Interviewer: How does a small helical binder cover exposed hydrophobic side chains while accommodating the charged ones beside them? That is the problem at this site on a bacterial polymerase nucleotidyl transferase domain-containing protein.

The target sequence is: MGTKHQIFPTKELLDQNRSEIREICRRYAVHSLRLFGSIALGKGHRDSDIDILVRFKRPVGFFHLVRLERELSKLLGVTVDLVTEKSLSPYIRTQVMASSRVLYESA

The starting minibinder, our first baseline, is: MTIDEMLVAKLMQYEAENGDSDDYSAPIEIARQHFKENGVDISKLDKMSDEGRLRLLARIVIAVMQ

A model of the two together, with the target as the first chain:
């Protein structure tokens, strides 16, 4: 690593942090994380958010969702936007599922 | 307390009284009413998608909790 690098929101960034992502997901009762949006499509840029669809093993409150989002954003050094299936419109939900990639799935 | 700090306190109280739920429409509606009551223009919030409202509320909560 030469000079300081800007942190780009890429699939490679996610892969480099896979072990830590798994550990956070276990602590937060995550069933699955799916990457979608511009980063999943390879169309991200420096200011892109990382869009992630989260599914939990049990119903969780809003602050639980927010704490998970904060921890992932801090880990990655970029903005992570978590959404749930219920928060997506039916049309967008179909597109998200079709283009999404699995980041984490519990055993 | 700021408007946002008061909102987060209301949301914490709501969650303490009602327990865990994966239906986040209630926190979003609490936020909408809170901003309206405090004179904040909610027209942009009303034009957002459900996922947009969730993201905005999450950002507000994160900012307050820092």
């Amino acid at each position: 690593m030469g000079t300081k690098h800007q942190i780009f929101p890429t699939k490679e960034l996610l892969d480099q942090n896979r072990s830590e992502i798994r550990e956070i997901c276990r602590r937060y009762a995550v069933h699955s994380l799916r990457l979608f949006g511009s980063i999943a499509l390879g169309k991200g840029h420096r200011d892109s958010d990382i869009d992630i669809l989260v599914r939990f093993k049990r119903p969780v409150g809003f602050f639980h969702l927010v704490r998970l989002e904060r921890e992932l954003s801090k880990l990655l050094g970029v903005t992570v936007d978590l959404v749930t299936e219920k928060s997506l419109s039916p049309y967008i939900r179909t597109q998200v599922m079709a283009s999404s990639r699995v980041l984490y799935e519990s055993a | 307390m700021t408007i946002d700090e008061m909102l987060v306190a209301k949301l914490m109280q709501y969650e303490a009284e009602n327990g865990d739920s994966d239906d986040y429409s209630a926190p979003i509606e609490i936020a909408r009413q809170h901003f309206k009551e405090n004179g904040v223009d909610i027209s942009k919030l009303d034009k957002m998608s459900d996922e947009g409202r969730l993201r905005l509320l999450a950002r507000i909560v994160i900012a307050v909790m820092q």

Designer: The site includes the target's F62, F63, L65 and V66, with acidic E69 and D81 nearby. Every structure and outcome we discuss is a computed prediction, with nothing measured in an assay.

Interviewer: Take D23Y, in a binder loop, where the aspartate has no steady target contact. Is predicted binding up, down or flat?

Designer: Down, by a lot. The tyrosine finds no steady partner either, while the binder's neighbouring D20, D22 and Y24 each lose a contact. The aspartate may help shape the loop that positions them.

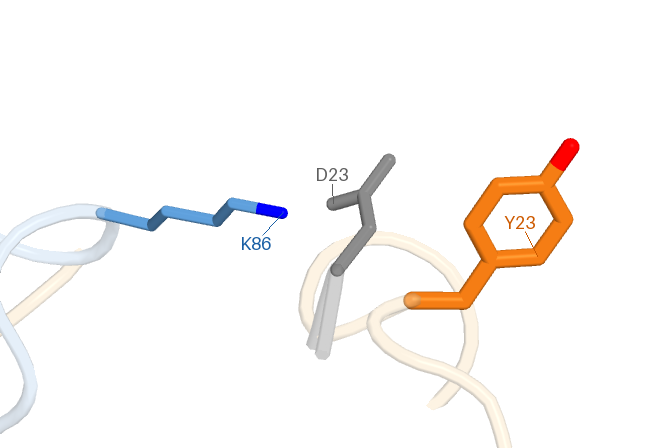
D23Y near the target's K86, with the old side chain gray, the new one orange and target residues blue. These views use one predicted model apiece and draw its polar contacts as dashes; the text follows the consensus of the predictions, so the two can differ.

Interviewer: Imagine only E15Y, in helix 1. The glutamate touches the target's G61 and F63 and hydrogen-bonds to the F63 backbone. How would affinity compare?

Designer: Predicted affinity is comparable. Tyrosine keeps both neighbours, adds the target's F62 and bonds to that backbone instead, apparently an even exchange.

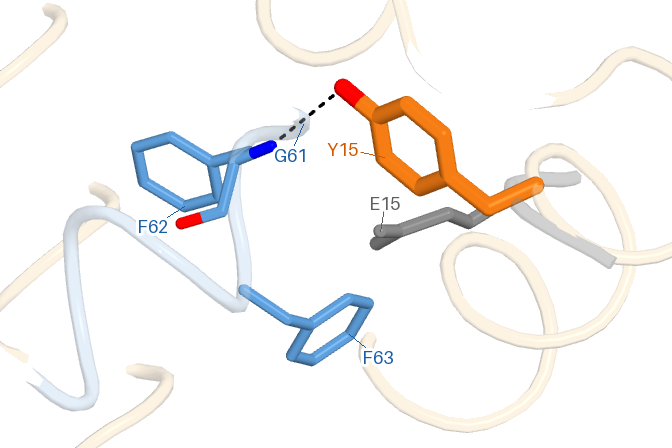
E15Y beside the target's G61, F62 and F63.

Interviewer: D50, in helix 4, rests against the target's S87. Does D50T weaken or strengthen binding?

Designer: Neither, in the prediction. Threonine makes the same contact, so the charge seems dispensable.

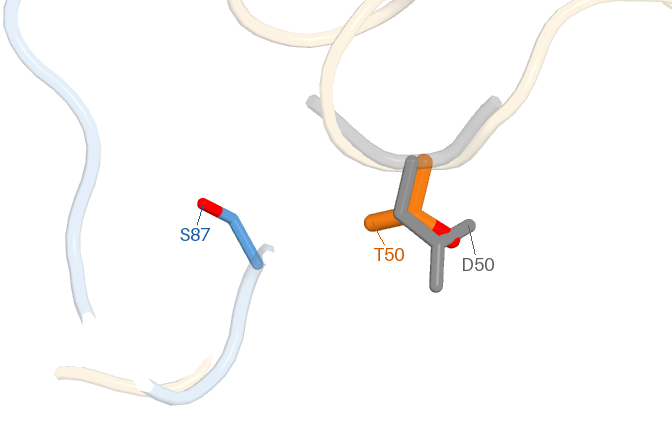
D50T beside the target's S87.

Interviewer: E15A/R59L removes that helix 1 glutamate and a helix 4 salt bridge to the target's D81. Is it true that binding would be unaffected?

Designer: No, predicted binding drops sharply. Alanine touches only the target's F63, leucine merely grazes its E69, and the binder's E51 loses a backbone hydrogen bond to the target's S87. The lost bridge may matter, but neither edit is isolated.

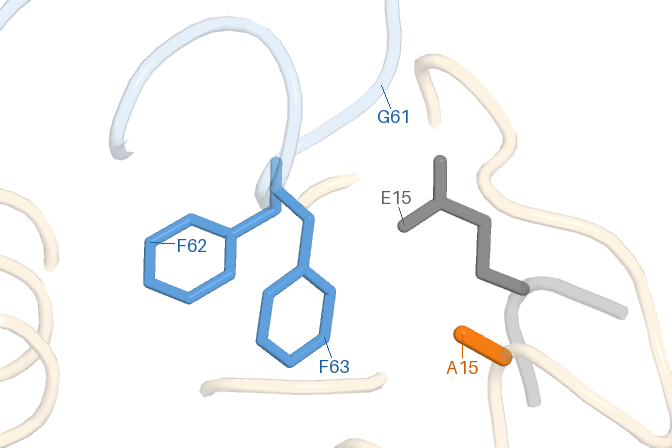
E15A beside the target's G61, F62 and F63.

Interviewer: Y24, in helix 2, lies against the target's G61, F62 and L65 and bonds to its V60 backbone. I62, in helix 4, touches the target's V66, E69 and R70. How does Y24F/I62K affect recognition?

Designer: Predicted recognition suffers. Phenylalanine keeps the packing and adds the target's T84, but has no hydroxyl for the hydrogen bond. Lysine gains a salt bridge to the target's E69, which apparently cannot offset what the pair gives up.

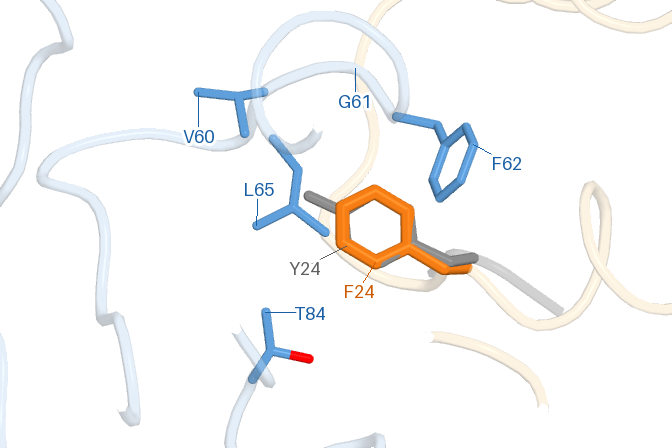
Y24F among the target's V60, G61, F62, L65 and T84.

Interviewer: V8, in helix 1, touches the target's F63, and R55, in helix 4, forms a salt bridge with its D81. With V8A/R55H, up, down or flat?

Designer: Flat, as modelled. Alanine only brushes F63, and histidine stays against D81 without the bridge. Neither original contact looks essential here.

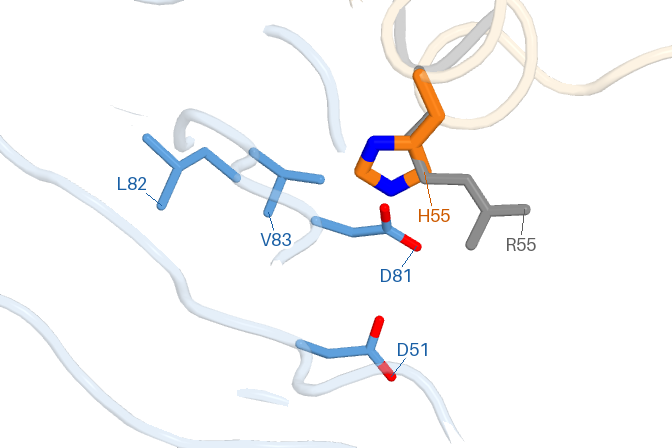
R55H near the target's D51, D81, L82 and V83.

Interviewer: Imagine V8E/Y24N, replacing that valine on the target's F63 and the tyrosine bonded to its V60. How would affinity compare?

Designer: Predicted affinity is far lower, and the binder has no reliable placement from which to read contacts. A charge beside a hydrophobic ring could hurt, as could losing the tyrosine.

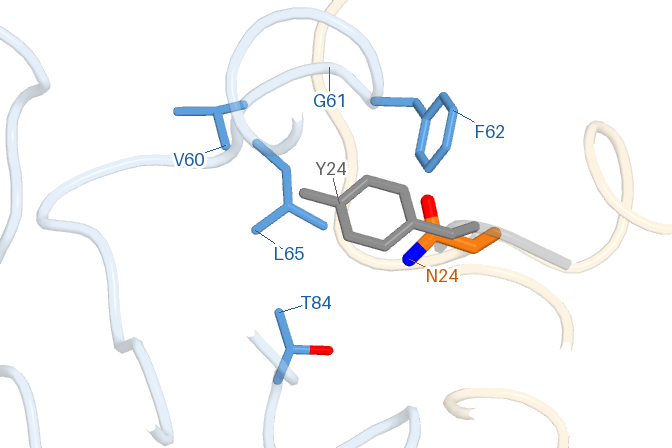
Y24N laid onto the earlier design's pose, with the target's V60, G61, F62, L65 and T84.

Interviewer: L54, in helix 4, sits against the target's F62 and L65. Does L54Y weaken or strengthen binding?

Designer: It weakens predicted binding. Tyrosine keeps both contacts and bonds to the target's L82 backbone, but the binder's E51 loses its backbone bond to the target's S87 and its contact with L88. The larger ring may nudge the helix out of place.

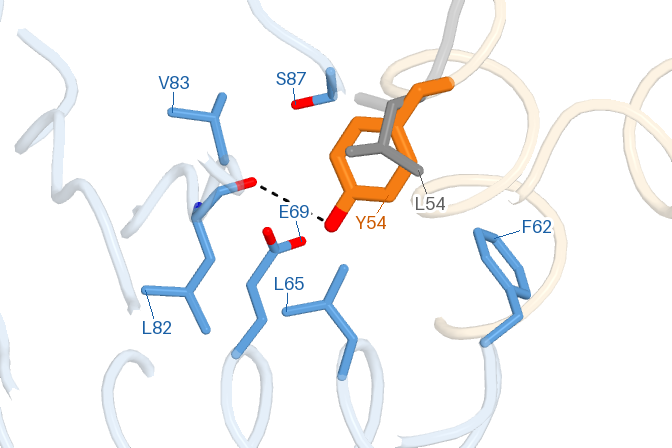
L54Y among the target's F62, L65, E69, L82, V83 and S87.

Interviewer: In the same helix, E51 has those S87 and L88 contacts, and L57 touches the target's F62. Is it true that E51D/L57H would leave binding unaffected?

Designer: No, predicted binding falls steeply and the binder shifts. Histidine still touches F62, but the new aspartate lies near the target's own D49 and D51. Repulsion is plausible, though a more polar side chain against F62 could contribute.

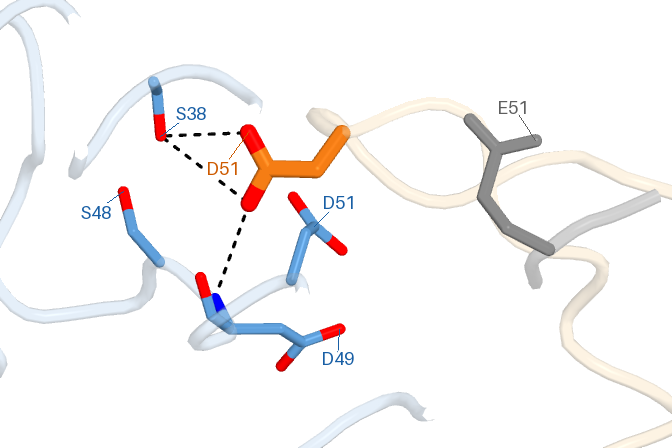
E51D with the old binder laid onto the new pose, near the target's S38, S48, D49 and D51.

Interviewer: Back to the glutamate on the target's G61 and F63. Can you help me understand how E15S alone affects recognition?

Designer: Predicted recognition is essentially the same. Serine keeps only the F63 contact, so the glutamate's hydrogen bond seems optional. That casts more suspicion on R59L in the earlier pair, without settling it.

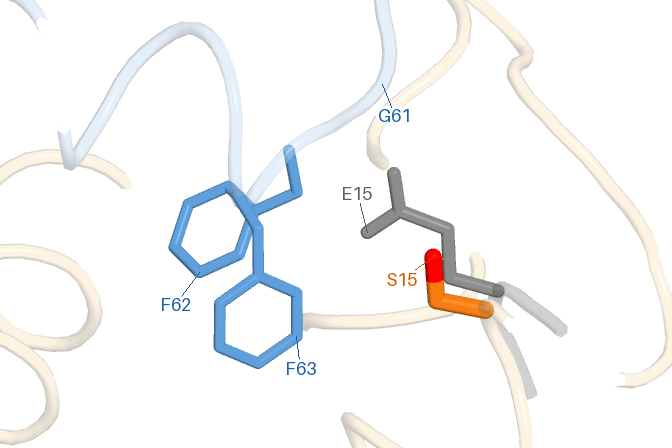
E15S beside the target's G61, F62 and F63.

Interviewer: L11, in helix 1, touches the target's F63, and P27, in helix 2, touches its F62. For L11D/P27A, up, down or flat?

Designer: Far down in the prediction, with no dependable pose. Aspartate is a poor partner for a phenyl ring, and removing proline may alter helix 2. Either could be responsible.

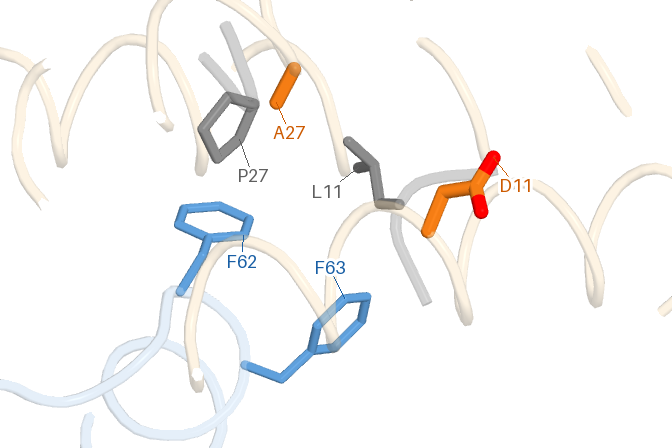
L11D/P27A laid onto the earlier design's pose, with the target's F62 and F63.

Interviewer: Imagine only V61T, in helix 4, where valine meets the target's F63 and V66. How would affinity compare?

Designer: Predicted affinity is higher, so this replaces the starting design as the baseline. Threonine keeps both contacts and adds the target's F62, which the binder's L11 and E15 now also reach. The fit may be closer, though the contacts don't explain why a hydroxyl helps.

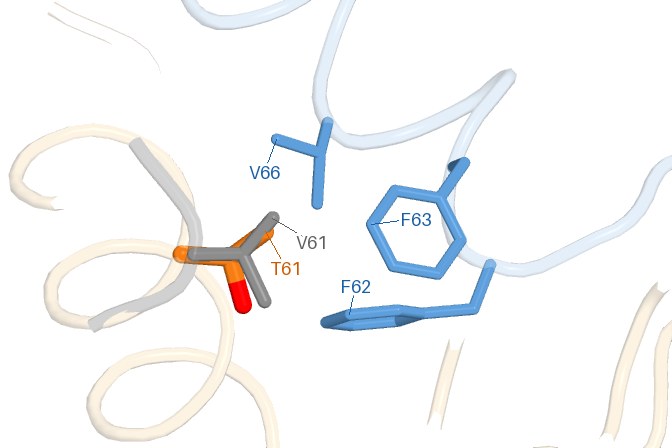
V61T against the target's F62, F63 and V66.

Interviewer: Y24W/L57F enlarges the tyrosine bonded to the target's V60 and the leucine on its F62. Does that weaken or strengthen binding?

Designer: It greatly weakens predicted binding. Tryptophan keeps the hydrogen bond and touches more of the target, and phenylalanine stays on F62, but the binder's P27 loses that ring. Crowding is a possible cause, with neither edit singled out.

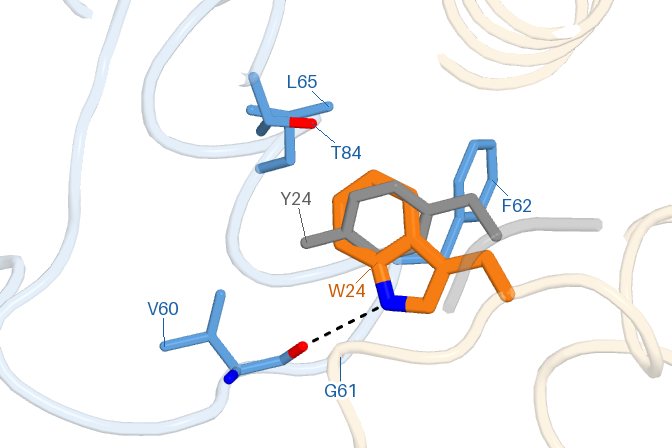
Y24W among the target's V60, G61, F62, L65 and T84.

Interviewer: Y24S changes only that tyrosine, with its V60 bond and packing on the target's G61, F62 and L65. Is it true that binding would be unaffected?

Designer: No, predicted binding drops. Serine makes no steady contact, and the binder's E15 loses its hydrogen bonds to the target backbone. A hydroxyl seems of little use without the ring that carries it into reach.

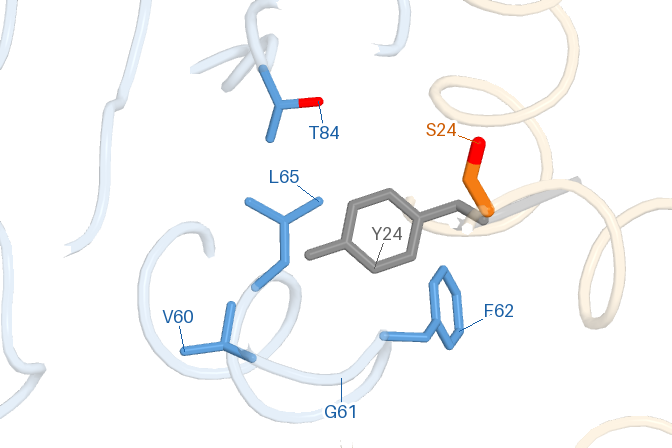
Y24S near the target's V60, G61, F62, L65 and T84.

Interviewer: In the baseline's helix 4, D50 only grazes the target's S87, and A58 hardly reaches its F62, V66 and E69. How does D50S/A58K affect recognition?

Designer: Predicted recognition improves, and both edits join V61T in the baseline. Serine bonds to the S87 backbone. Lysine lies along the target's F62, L65, V66 and E69, forms salt bridges with E69 and D81, and bonds to the L82 backbone. Its hydrocarbon stem and charged tip seem to suit this mixed surface, although the gain belongs to the pair.

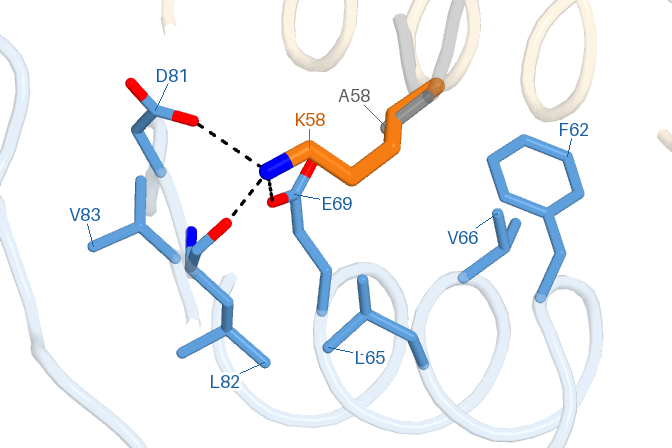
A58K among the target's F62, L65, V66, E69, D81, L82 and V83.

Interviewer: K58M replaces that lysine, with its packing, salt bridges and backbone bond. Up, down or flat?

Designer: Down, as modelled, so lysine stays. Methionine packs against the same residues but makes none of the polar links. The charged tip therefore appears to matter, even though the binder's R55 and R59 pick up salt bridges.

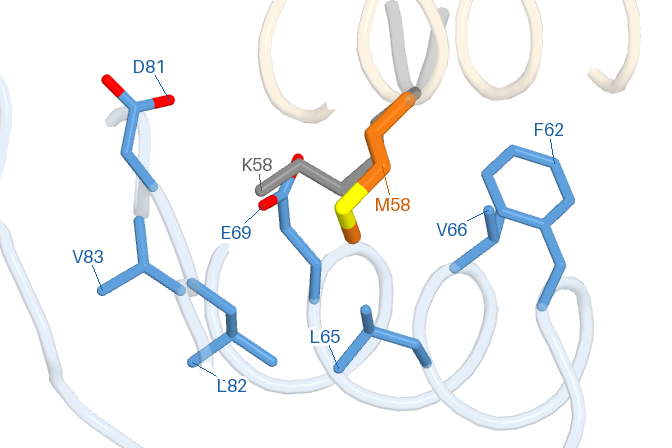
K58M among the target's F62, L65, V66, E69, D81, L82 and V83.

Interviewer: E15 now touches the target's G61 and F63 and bonds to the F62 backbone, while P27 rests on F62. Imagine E15I/P27A. How would affinity compare?

Designer: Predicted affinity is much lower. Isoleucine touches only F63 and alanine keeps F62, but the binder's V8, L11 and M12 all lose F63. Helix 1 seems displaced, whether through the branched isoleucine or the missing proline.

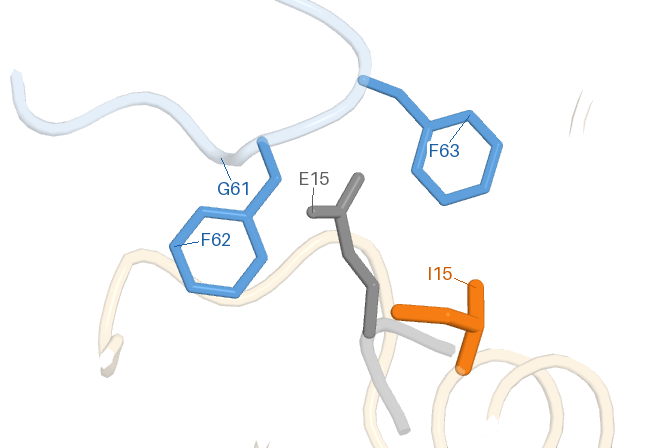
E15I beside the target's G61, F62 and F63.

Interviewer: Does E15F alone, replacing that same glutamate and its bond to the target's F62, weaken or strengthen binding?

Designer: Neither; predicted binding is steady and the baseline stands. Phenylalanine lies against the target's F62 and F63, perhaps trading the hydrogen bond for ring contact.

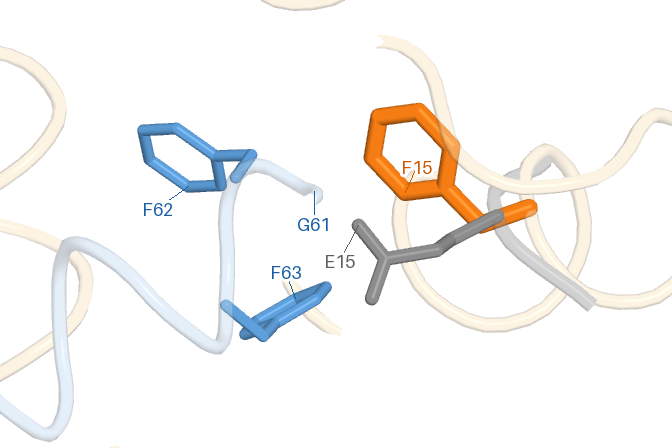
E15F beside the target's G61, F62 and F63.

Interviewer: Which design is best overall?

Designer: The one carrying D50S/A58K/V61T, predicted to bind far better than the start, with a confidently modelled interface.

Its sequence is: MTIDEMLVAKLMQYEAENGDSDDYSAPIEIARQHFKENGVDISKLDKMSSEGRLRLLKRITIAVMQ

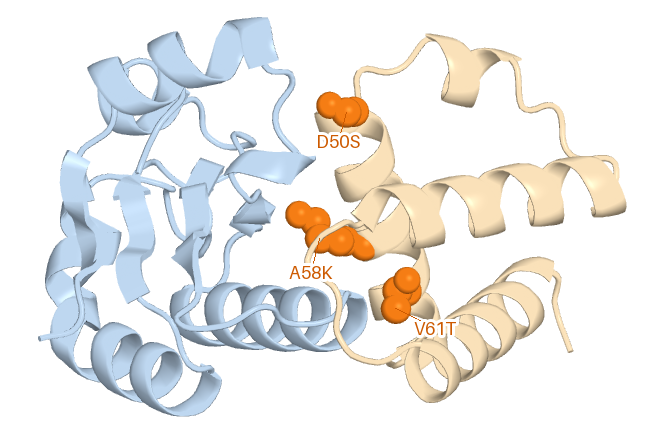
The final complex, with the target pale blue, the binder pale orange and side chains that differ from the start as orange spheres.

Interviewer: What does this target want from a binder?

Designer: The predictions favor close cover for the target's F62 and F63, supplied by the binder's L11, M12, Y24, P27, L54, L57 and T61. Tyrosine suits binder position 24, offering both a ring and a bond to the target backbone. Leucine does better than tyrosine at 54, and threonine better than valine at 61. At 58 they favor lysine, which crosses the hydrophobic patch to reach the target's E69 and D81, with serine at 50 as its accompanying edit.

Binder position 15 accepts serine or aromatic rings, without gain. The predictions argue against replacing the binder's D23 with tyrosine, shrinking Y24 or removing the charge at 58. From paired edits, and so less certainly, they also discourage acids facing the target's F63 or crowding its D49 and D51, enlarging binder positions 24 and 57 together, and giving up the binder's P27 or R59.